Q: The target is a four helix bundle protein from a Phycisphaeraceae bacterium.

Target sequence: MPLDASYKKLPACRTSMRLASAVYALTRHFPDDEKSGLSATLKRSAAALPTRLAESHQAADPDGSARAIDGAQTALRELGAYLDVAQRLRMTSRWRFRAARRQADKLADRLGAMVDRLSEADAERIS

Starting minibinder: MTKEKALELAYEMQDAFLQAFAEYVEAKDKDGDDDDDDDEFDDEELIFFELLVALFKLIEKLEQ

Modelled complex:
């Protein structure tokens, strides 16, 4: 399978993988009796982000890219809400949540920048 | 193998895969090769990323 090196120029893709990594590492430290509920929800939420970003990069047109990025932003907000719940329930140490939140905040900034660039490109095309 | 069994296995693979990636990142960070602010994938991270994307596409196909 050939590697698509163009992903190397997409910091959001790397950040999404680092966020997923942090979520999977975080959930290993959850109590065993919570593995099927909040842990599973967190992991599935995080696992979807890299794929949404790959879809935005591979989209045939700017509308498809924008929809995929919007979906990623929504999934990221939902992940943040699940992280809030898990932290309030004290599922593991506070600083482990901080590591995941750092990656989530970084990804939110990068998604915002991607949206801004698409909006600028669309405005230029319409003129 | 039924579609339901294949989907179940694919989800198990996704979980194990991301768990392995998390361990890879933790081991890399402990060795002091910590370029967390680097915006670019290294070669291994890129391989993990592309395999995850392919697996997710398989899961989407199986859910149809």
């Amino acid at each position: 399978m050939p590697l698509d090196a163009s992903y190397k120029k997409l910091p959001a893709c790397r950040t999404s993988m680092r966020l997923a990594s942090a979520v999977y590492a975080l959930t290993r430290h959850f109590p065993d009796d919570e593995k099927s509920g909040l842990s599973a929800t967190l992991k599935r939420s995080a696992a979807a982000l890299p794929t949404r970003l790959a879809e935005s990069h591979q989209a045939a047109d700017p509308d498809g890219s924008a929809r995929a990025i919007d979906g990623a932003q929504t999934a990221l907000r939902e992940l943040g809400a699940y992280l809030d719940v898990a932290q309030r329930l004290r599922m593991t140490s506070r600083w482990r949540f901080r590591a995941a939140r750092r990656q989530a905040d970084k990804l939110a900034d990068r998604l915002g920048a991607m949206v801004d660039r698409l909006s600028e490109a669309d405005a230029e095309r319409i003129s | 193998m039924t579609k339901e069994k294949a989907l179940e296995l694919a989800y198990e693979m996704q979980d194990a895969f991301l768990q392995a990636f998390a361990e890879y990142v933790e081991a890399k960070d402990k060795d002091g090769d910590d370029d967390d602010d680097d915006d670019e994938f290294d070669d291994e991270e890129l391989i993990f990323f592309e395999l995850l994307v392919a697996l997710f596409k398989l899961i989407e196909k199986l859910e149809q």

Every structure and effect here comes from comparing computed models, and none is measured.

In the first round, does swapping in Leu18Lys and Phe41Tyr hurt the binder?

A: Yes, predicted binding suffers badly, so the starting design remains the incumbent. Binder Leu18 rests against target Tyr24 and Ala47, while binder Phe41 reaches from the loop to target Tyr7, Lys8, Cys13, Arg14 and Met17. The variant cannot be placed reliably. A charge or a hydroxyl may be unwelcome at these packed sites, but either swap could be responsible.

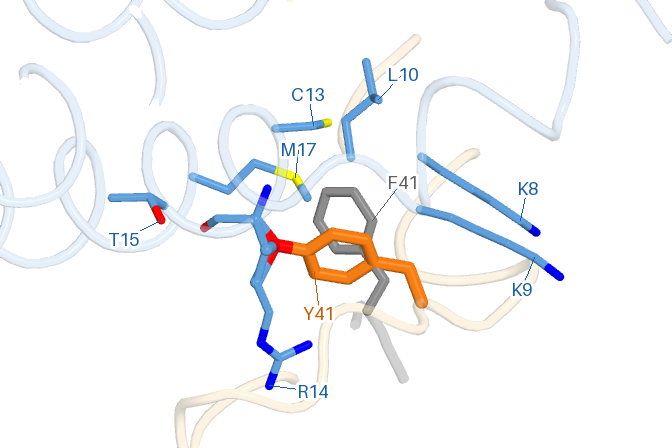
Binder Phe41Tyr near target Lys8, Cys13, Arg14 and Met17, with the old side chain gray, the new one orange and target residues blue. In every panel, a dashed line is a polar contact in that particular model; the text follows the consensus of the predictions, so the two can differ.

Q: Does a variant with Asp29Glu, Asp43Ser and Val53Thr retain, exceed or fall short of the incumbent's binding?

A: It is predicted to retain it, and the incumbent stays. In the binder's second helix, Ser43 gives up a salt bridge to target Lys8, while Thr53 meets target Ala54 as the similarly shaped valine does. That bridge appears dispensable.

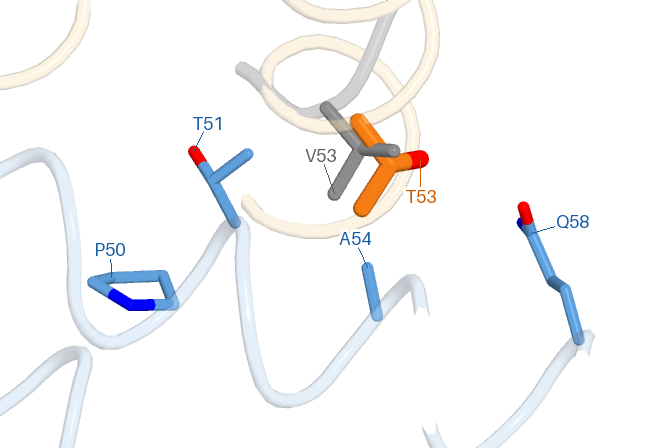
Binder Val53Thr beside target Pro50, Thr51, Ala54 and Gln58.

Q: Give me a call on Val25Phe with Glu26Met: keep, cut or indifferent?

A: Cut; modelled binding worsens. In the binder's first helix, Val25 leans on target Arg18 and Glu26 grazes target Ala25. Neither replacement holds a contact, and binder Asp36 loses its bridge to target Arg18. Added bulk or lost negative charge may be the cost.

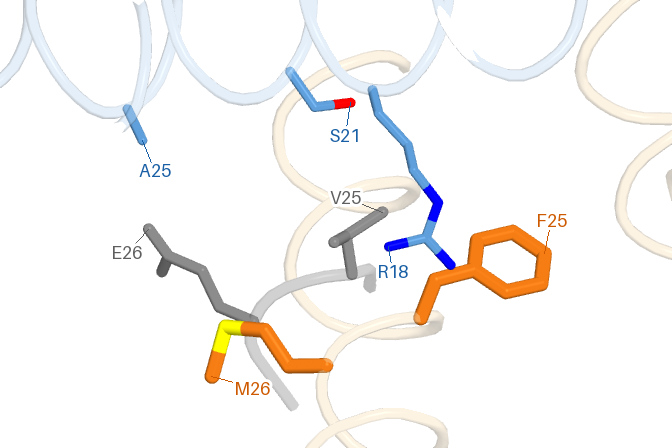
Binder Val25Phe and Glu26Met with target Arg18, Ser21 and Ala25.

Q: Is binding enhanced by Lys28Phe with Phe48Leu?

A: No, the prediction is diminished binding. Replacing binder Lys28 removes a positive charge near target Arg14 and Arg18, which sounds helpful, but the phenylalanine finds no lasting partner. Binder position 48 skims target Met17 either way. Elsewhere, contacts with target Leu3 and Asp4 are lost, though the cause of the decline is unclear.

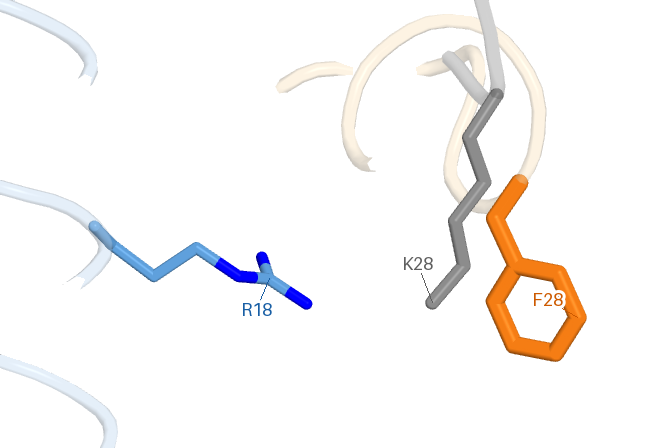
Binder Lys28Phe near target Arg18.

Q: Do Asp15Lys and Glu60Tyr hurt binding?

A: Yes, they are predicted to. Binder Asp15 and Glu60 form salt bridges with target Lys43 and Arg52, respectively. The new lysine turns to target Tyr24 and Glu34, and the tyrosine engages nothing consistently. Losing two acids on this basic surface plausibly outweighs the new contacts.

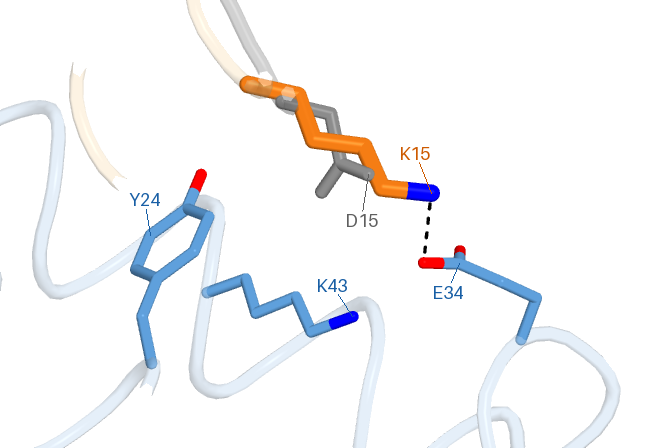
Binder Asp15Lys among target Tyr24, Glu34 and Lys43.

Q: How do Glu23Leu, Asp36Gly and Leu51Lys together measure up to the incumbent?

A: They retain its computed binding without displacing it. Binder Glu23's bridge to target Arg28 disappears, as do binder Asp36's links to target Arg18 and Lys106. Binder position 51 stays out of contact. Those links may matter little, or new packing by binder Val53 and Phe56 may compensate.

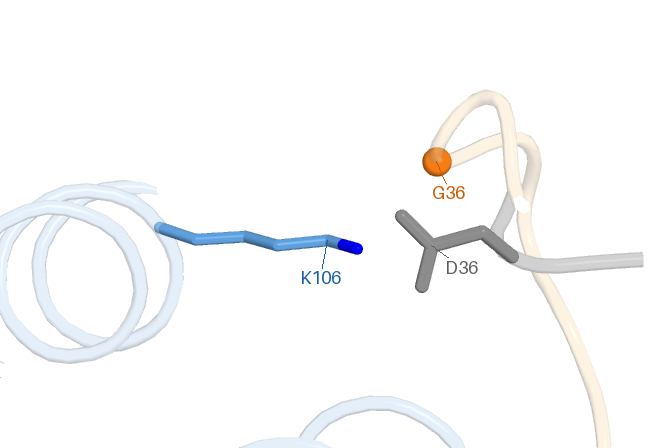
Binder Asp36Gly near target Lys106, with the old binder overlaid on the new pose.

Q: Keep, cut or indifferent on Phe49Leu, Val53Arg and Phe56Leu?

A: Cut; expected binding worsens sharply. All three lie on the binder's second helix. Phe49 nestles among target Tyr7, Cys13, Met17, Pro50 and Ala54, Val53 meets target Ala54, and Phe56 covers target Ala48 and Thr51. No dependable arrangement emerges afterward. Shrinking two side chains while inserting a long, charged one probably disrupts this largely nonpolar face.

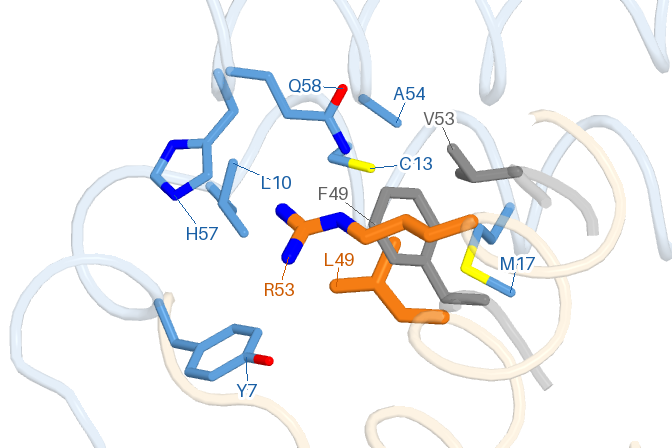
Binder Phe49Leu and Val53Arg with target Tyr7, Cys13, Met17 and Ala54.

Q: Do Asp39Glu and Glu45Gly enhance binding?

A: No, it is diminished in the model. Binder Glu45 pairs with target Arg14 and Arg18, which glycine cannot do. Binder position 39 trades target Pro11 and Arg110 for a backbone hydrogen bond with target Arg14. Losing the acid at 45 is a likely cause, and glycine may also loosen the helix.

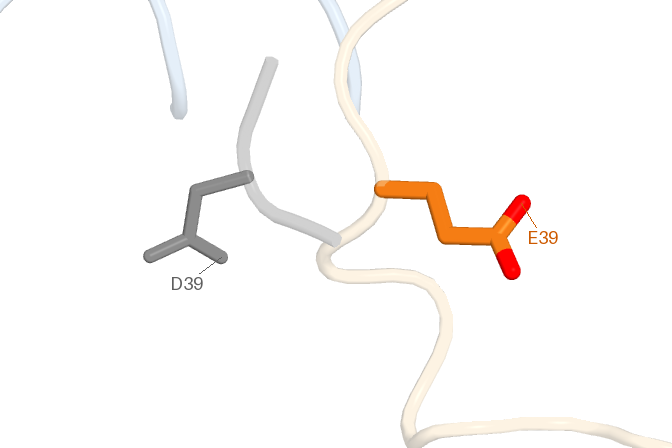
Binder Asp39Glu, with the old binder overlaid on the new pose and no target residue near enough to draw.

Q: Does Tyr11Ala with Asp43Thr do any harm?

A: No, predicted binding is essentially unchanged, and the incumbent stands. Binder Tyr11's contact with target Arg44 goes, and binder position 43 exchanges its bridge to target Lys8 for a brush with target Leu3. Neither original contact looks essential, although new ones, including binder Asp29 with target Arg18, may offset the losses.

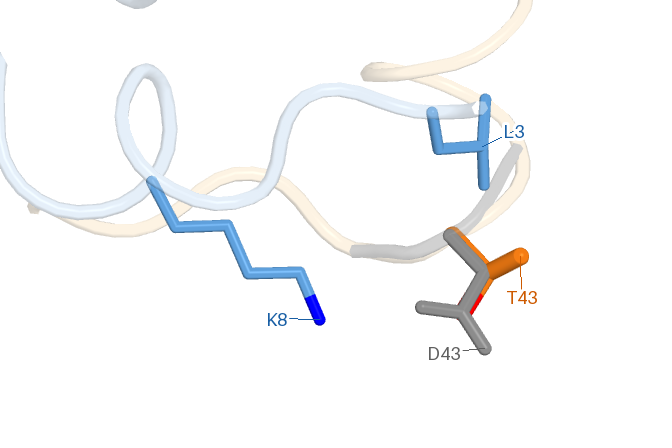
Binder Asp43Thr with target Leu3 and Lys8.

Q: Does combining Ala27Glu, Asp37Glu and Phe56Gln retain, exceed or fall short of the incumbent's binding?

A: It exceeds it by a wide predicted margin, and all three swaps enter the new incumbent. Binder Gln56 lies against target Ala48 and Thr51 just as phenylalanine does, while neither new glutamate holds a contact. Target Arg44 gains a hydrogen bond from binder Gln14 and a salt bridge from binder Asp15, and binder Leu18 adds target Ala20.

A polar side chain may suit position 56 better, and extra negative charge may complement the basic target, but no single swap can take the credit.

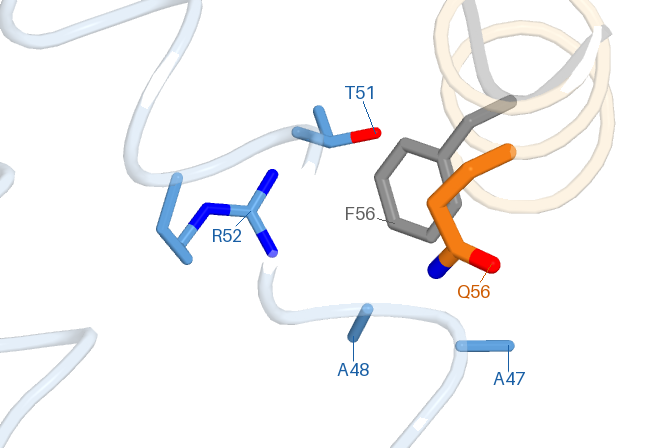
Binder Phe56Gln beside target Ala47, Ala48, Thr51 and Arg52.

Q: What is the call on Glu26Asp with Glu50Arg?

A: Indifferent; computed binding is flat, so neither is adopted. Binder position 26 is unengaged either way. Binder Arg50 loses glutamate's hydrogen bond to the backbone of target Asp4 but still lies along target Leu3 and Tyr7, suggesting that packing there tolerates either charge.

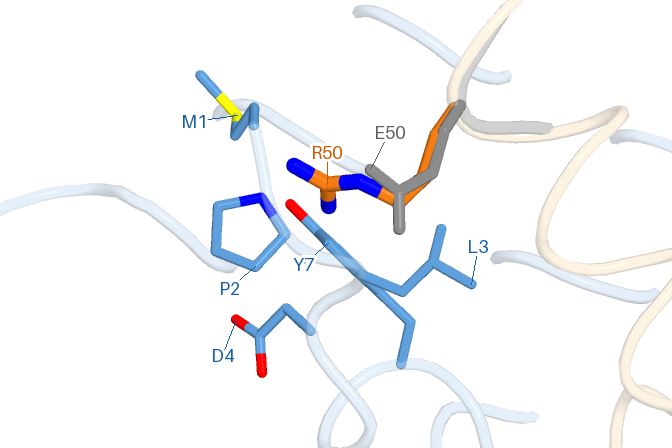
Binder Glu50Arg near target Leu3, Asp4 and Tyr7.

Q: Is binding enhanced by Asp38Gly, Asp39Glu and Lys57Gln?

A: No, it is essentially unaltered in the prediction, and the incumbent holds. In the binder's loop, position 38 loses a faint contact with target Arg14 while Glu39 gains a salt bridge to it. Binder Gln57 preserves lysine's contact with target Thr51. Since Asp39Glu is tolerated here, Glu45Gly looks more responsible for the earlier decline.

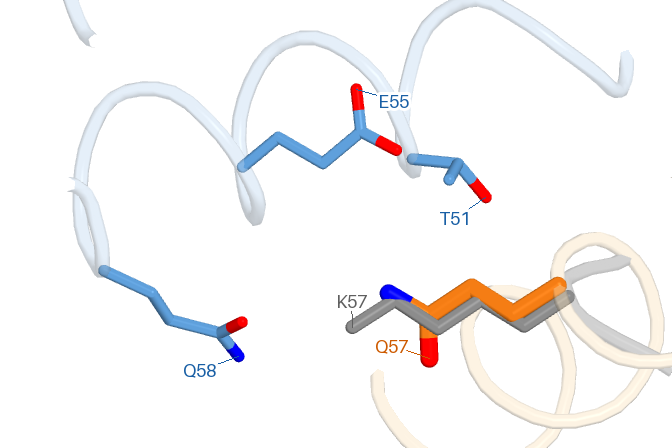
Binder Lys57Gln with target Thr51, Glu55 and Gln58.

Q: Do Leu18Glu and Phe41Ala hurt binding?

A: Yes, severely, according to the model, which finds no trustworthy placement. Binder Leu18 fits against target Ala20, Tyr24 and Ala47, where a charge is probably costly. Alanine at binder position 41 removes the ring spanning target Tyr7, Met17 and their neighbors. The two effects cannot be separated.

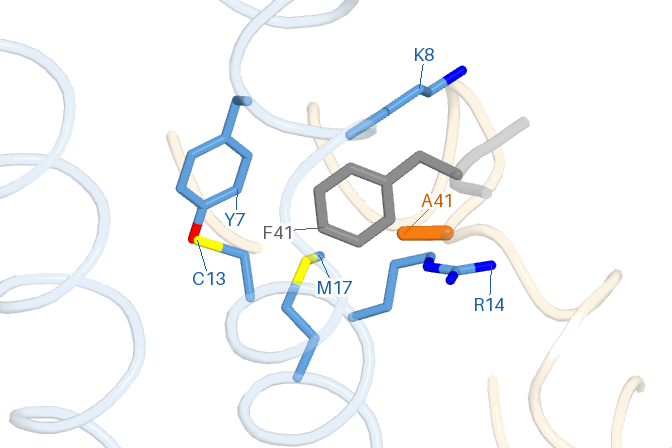
Binder Phe41Ala among target Tyr7, Lys8, Cys13, Arg14 and Met17.

Q: Where does Leu18Pro with Leu46Ala stand against the incumbent?

A: Its predicted binding falls far short. Binder Pro18 still reaches target Ala20 and Tyr24 but loses Ala47, and the first helix lets go of target Arg44. Binder Ala46 gives up leucine's contacts with target Asp4, Tyr7 and Lys8. Helix distortion by proline and lost packing could both contribute.

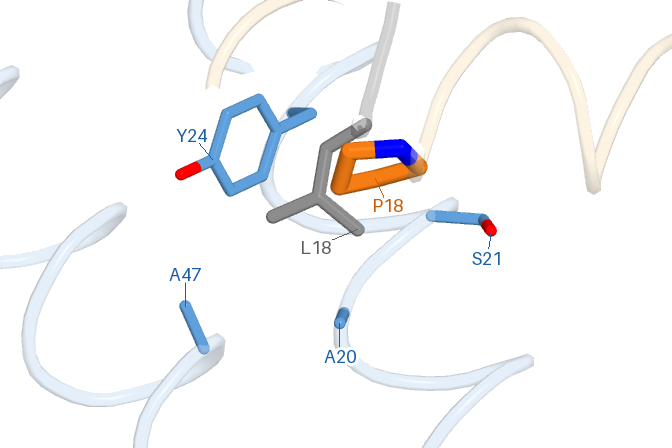
Binder Leu18Pro with target Ala20, Ser21, Tyr24 and Ala47.

Q: Val25Gly with Asp36Asn: keep, cut or indifferent?

A: Indifferent; expected binding is level, so the incumbent continues. Binder Val25's contact with target Arg18 and binder Asp36's bridge to target Lys106 both vanish, while the first helix rearranges its polar contacts. Losing valine's contact alone therefore seems a poor explanation for the Val25Phe round.

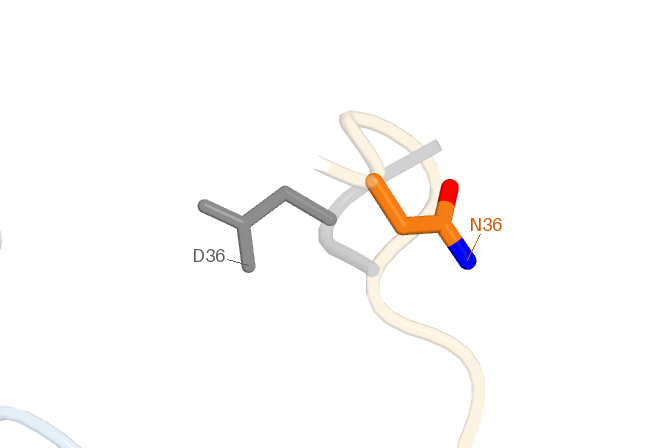
Binder Asp36Asn, with the old binder overlaid on the new pose and no target residue within drawing range.

Q: Do Asp38Asn, Phe41Glu and Glu45Gln enhance binding?

A: No, modelled binding is greatly diminished, with no convincing bound arrangement. Binder Asp38 only grazes target Arg14, so the other swaps are likelier causes. One puts a charge in place of the loop's well-packed ring, and the other neutralizes the acid serving target Arg14 and Arg18.

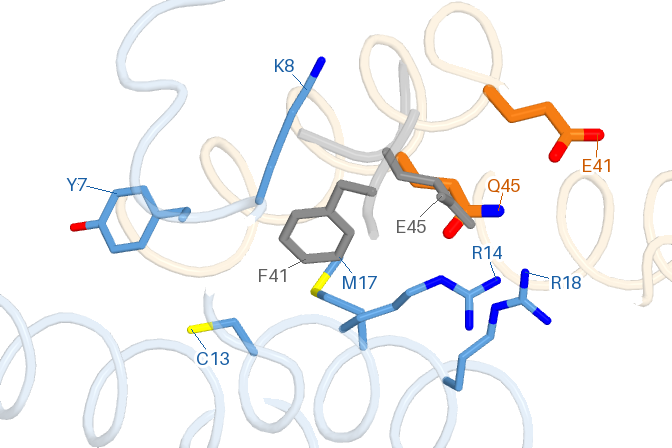
Binder Phe41Glu and Glu45Gln overlaid on the earlier pose, near target Tyr7, Arg14, Met17 and Arg18.

Q: Is binding hurt by Val25Ala, Asp34Glu and Glu45Val?

A: Yes, it is predicted to weaken. Binder Val45 merely brushes target Met17, abandoning the bridges to target Arg14 and Arg18. Binder Ala25 also leaves target Arg18, but that position tolerates even glycine, and binder position 34 has no lasting contact. This again points toward Glu45.

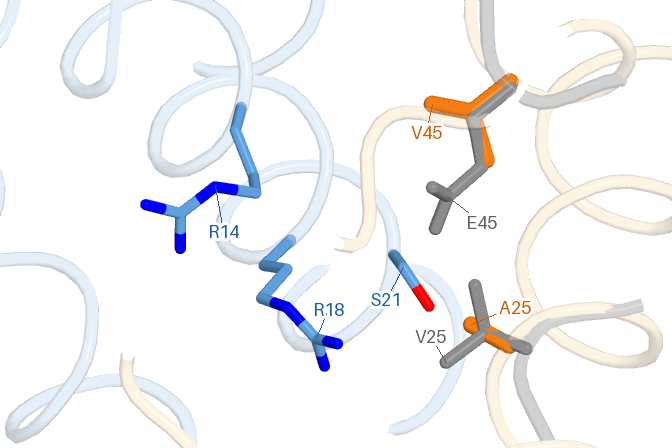
Binder Glu45Val and Val25Ala with target Arg14, Arg18 and Ser21.

Q: Do Asp38Gln, Glu40Asp and Lys57Ser retain, exceed or fall short of the incumbent's binding?

A: They retain it in the model and are not carried forward. Binder Gln38 and Asp40 form backbone hydrogen bonds with target Arg14, while packing against target Lys8 and Thr51 fades at binder positions 40 and 57. These side chains seem replaceable.

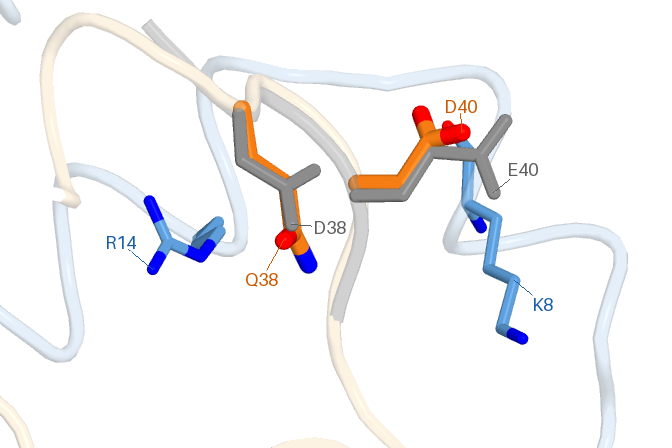
Binder Glu40Asp and Asp38Gln near target Lys8 and Arg14.

Q: And your call on Gln19Thr with Phe48Tyr?

A: Keep; predicted binding improves, making this the incumbent. Binder Gln19 lightly touches target Tyr24 and Arg28, and threonine skims only Tyr24. Either ring at binder position 48 just reaches target Met17. These marginal contacts do not explain the gain.

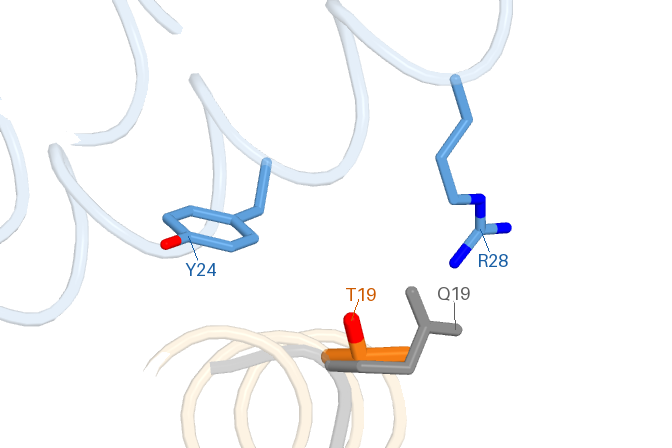
Binder Gln19Thr with target Tyr24 and Arg28.

Q: Which design is best overall?

A: The one carrying Gln19Thr, Ala27Glu, Asp37Glu, Phe48Tyr and Phe56Gln. Its predicted binding is far better than the starting design's, and its interface is modelled with confidence.

Final sequence: MTKEKALELAYEMQDAFLTAFAEYVEEKDKDGDDDDEDDEFDDEELIYFELLVALQKLIEKLEQ

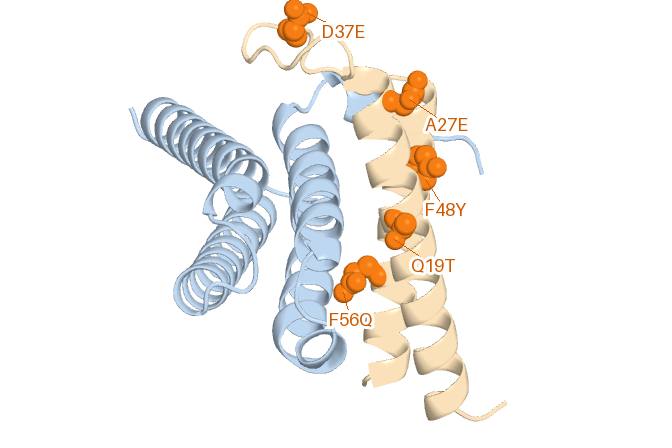
The final complex, with the target pale blue, the binder pale orange and side chains that differ from the start as orange spheres.

Q: What does this target want from a binder?

A: The predictions favor a nonpolar core: binder Leu18 against target Ala20, Tyr24 and Ala47, the rings of binder Phe41 and Phe49 around target Tyr7 and Met17, binder Leu46 alongside, and a compact side chain at position 53. Around it, they favor acids facing the target's basic residues, especially binder Glu45 and possibly Asp15 and Glu60.

The gains come from binder Gln56 with Glu27 and Glu37, and from Thr19 with Tyr48. Because every round combines swaps, individual roles remain inferences. Binder positions 36, 38, 43 and 57 appear forgiving. The predictions argue against charging or shrinking the core, putting proline at position 18, or removing the acid at position 45.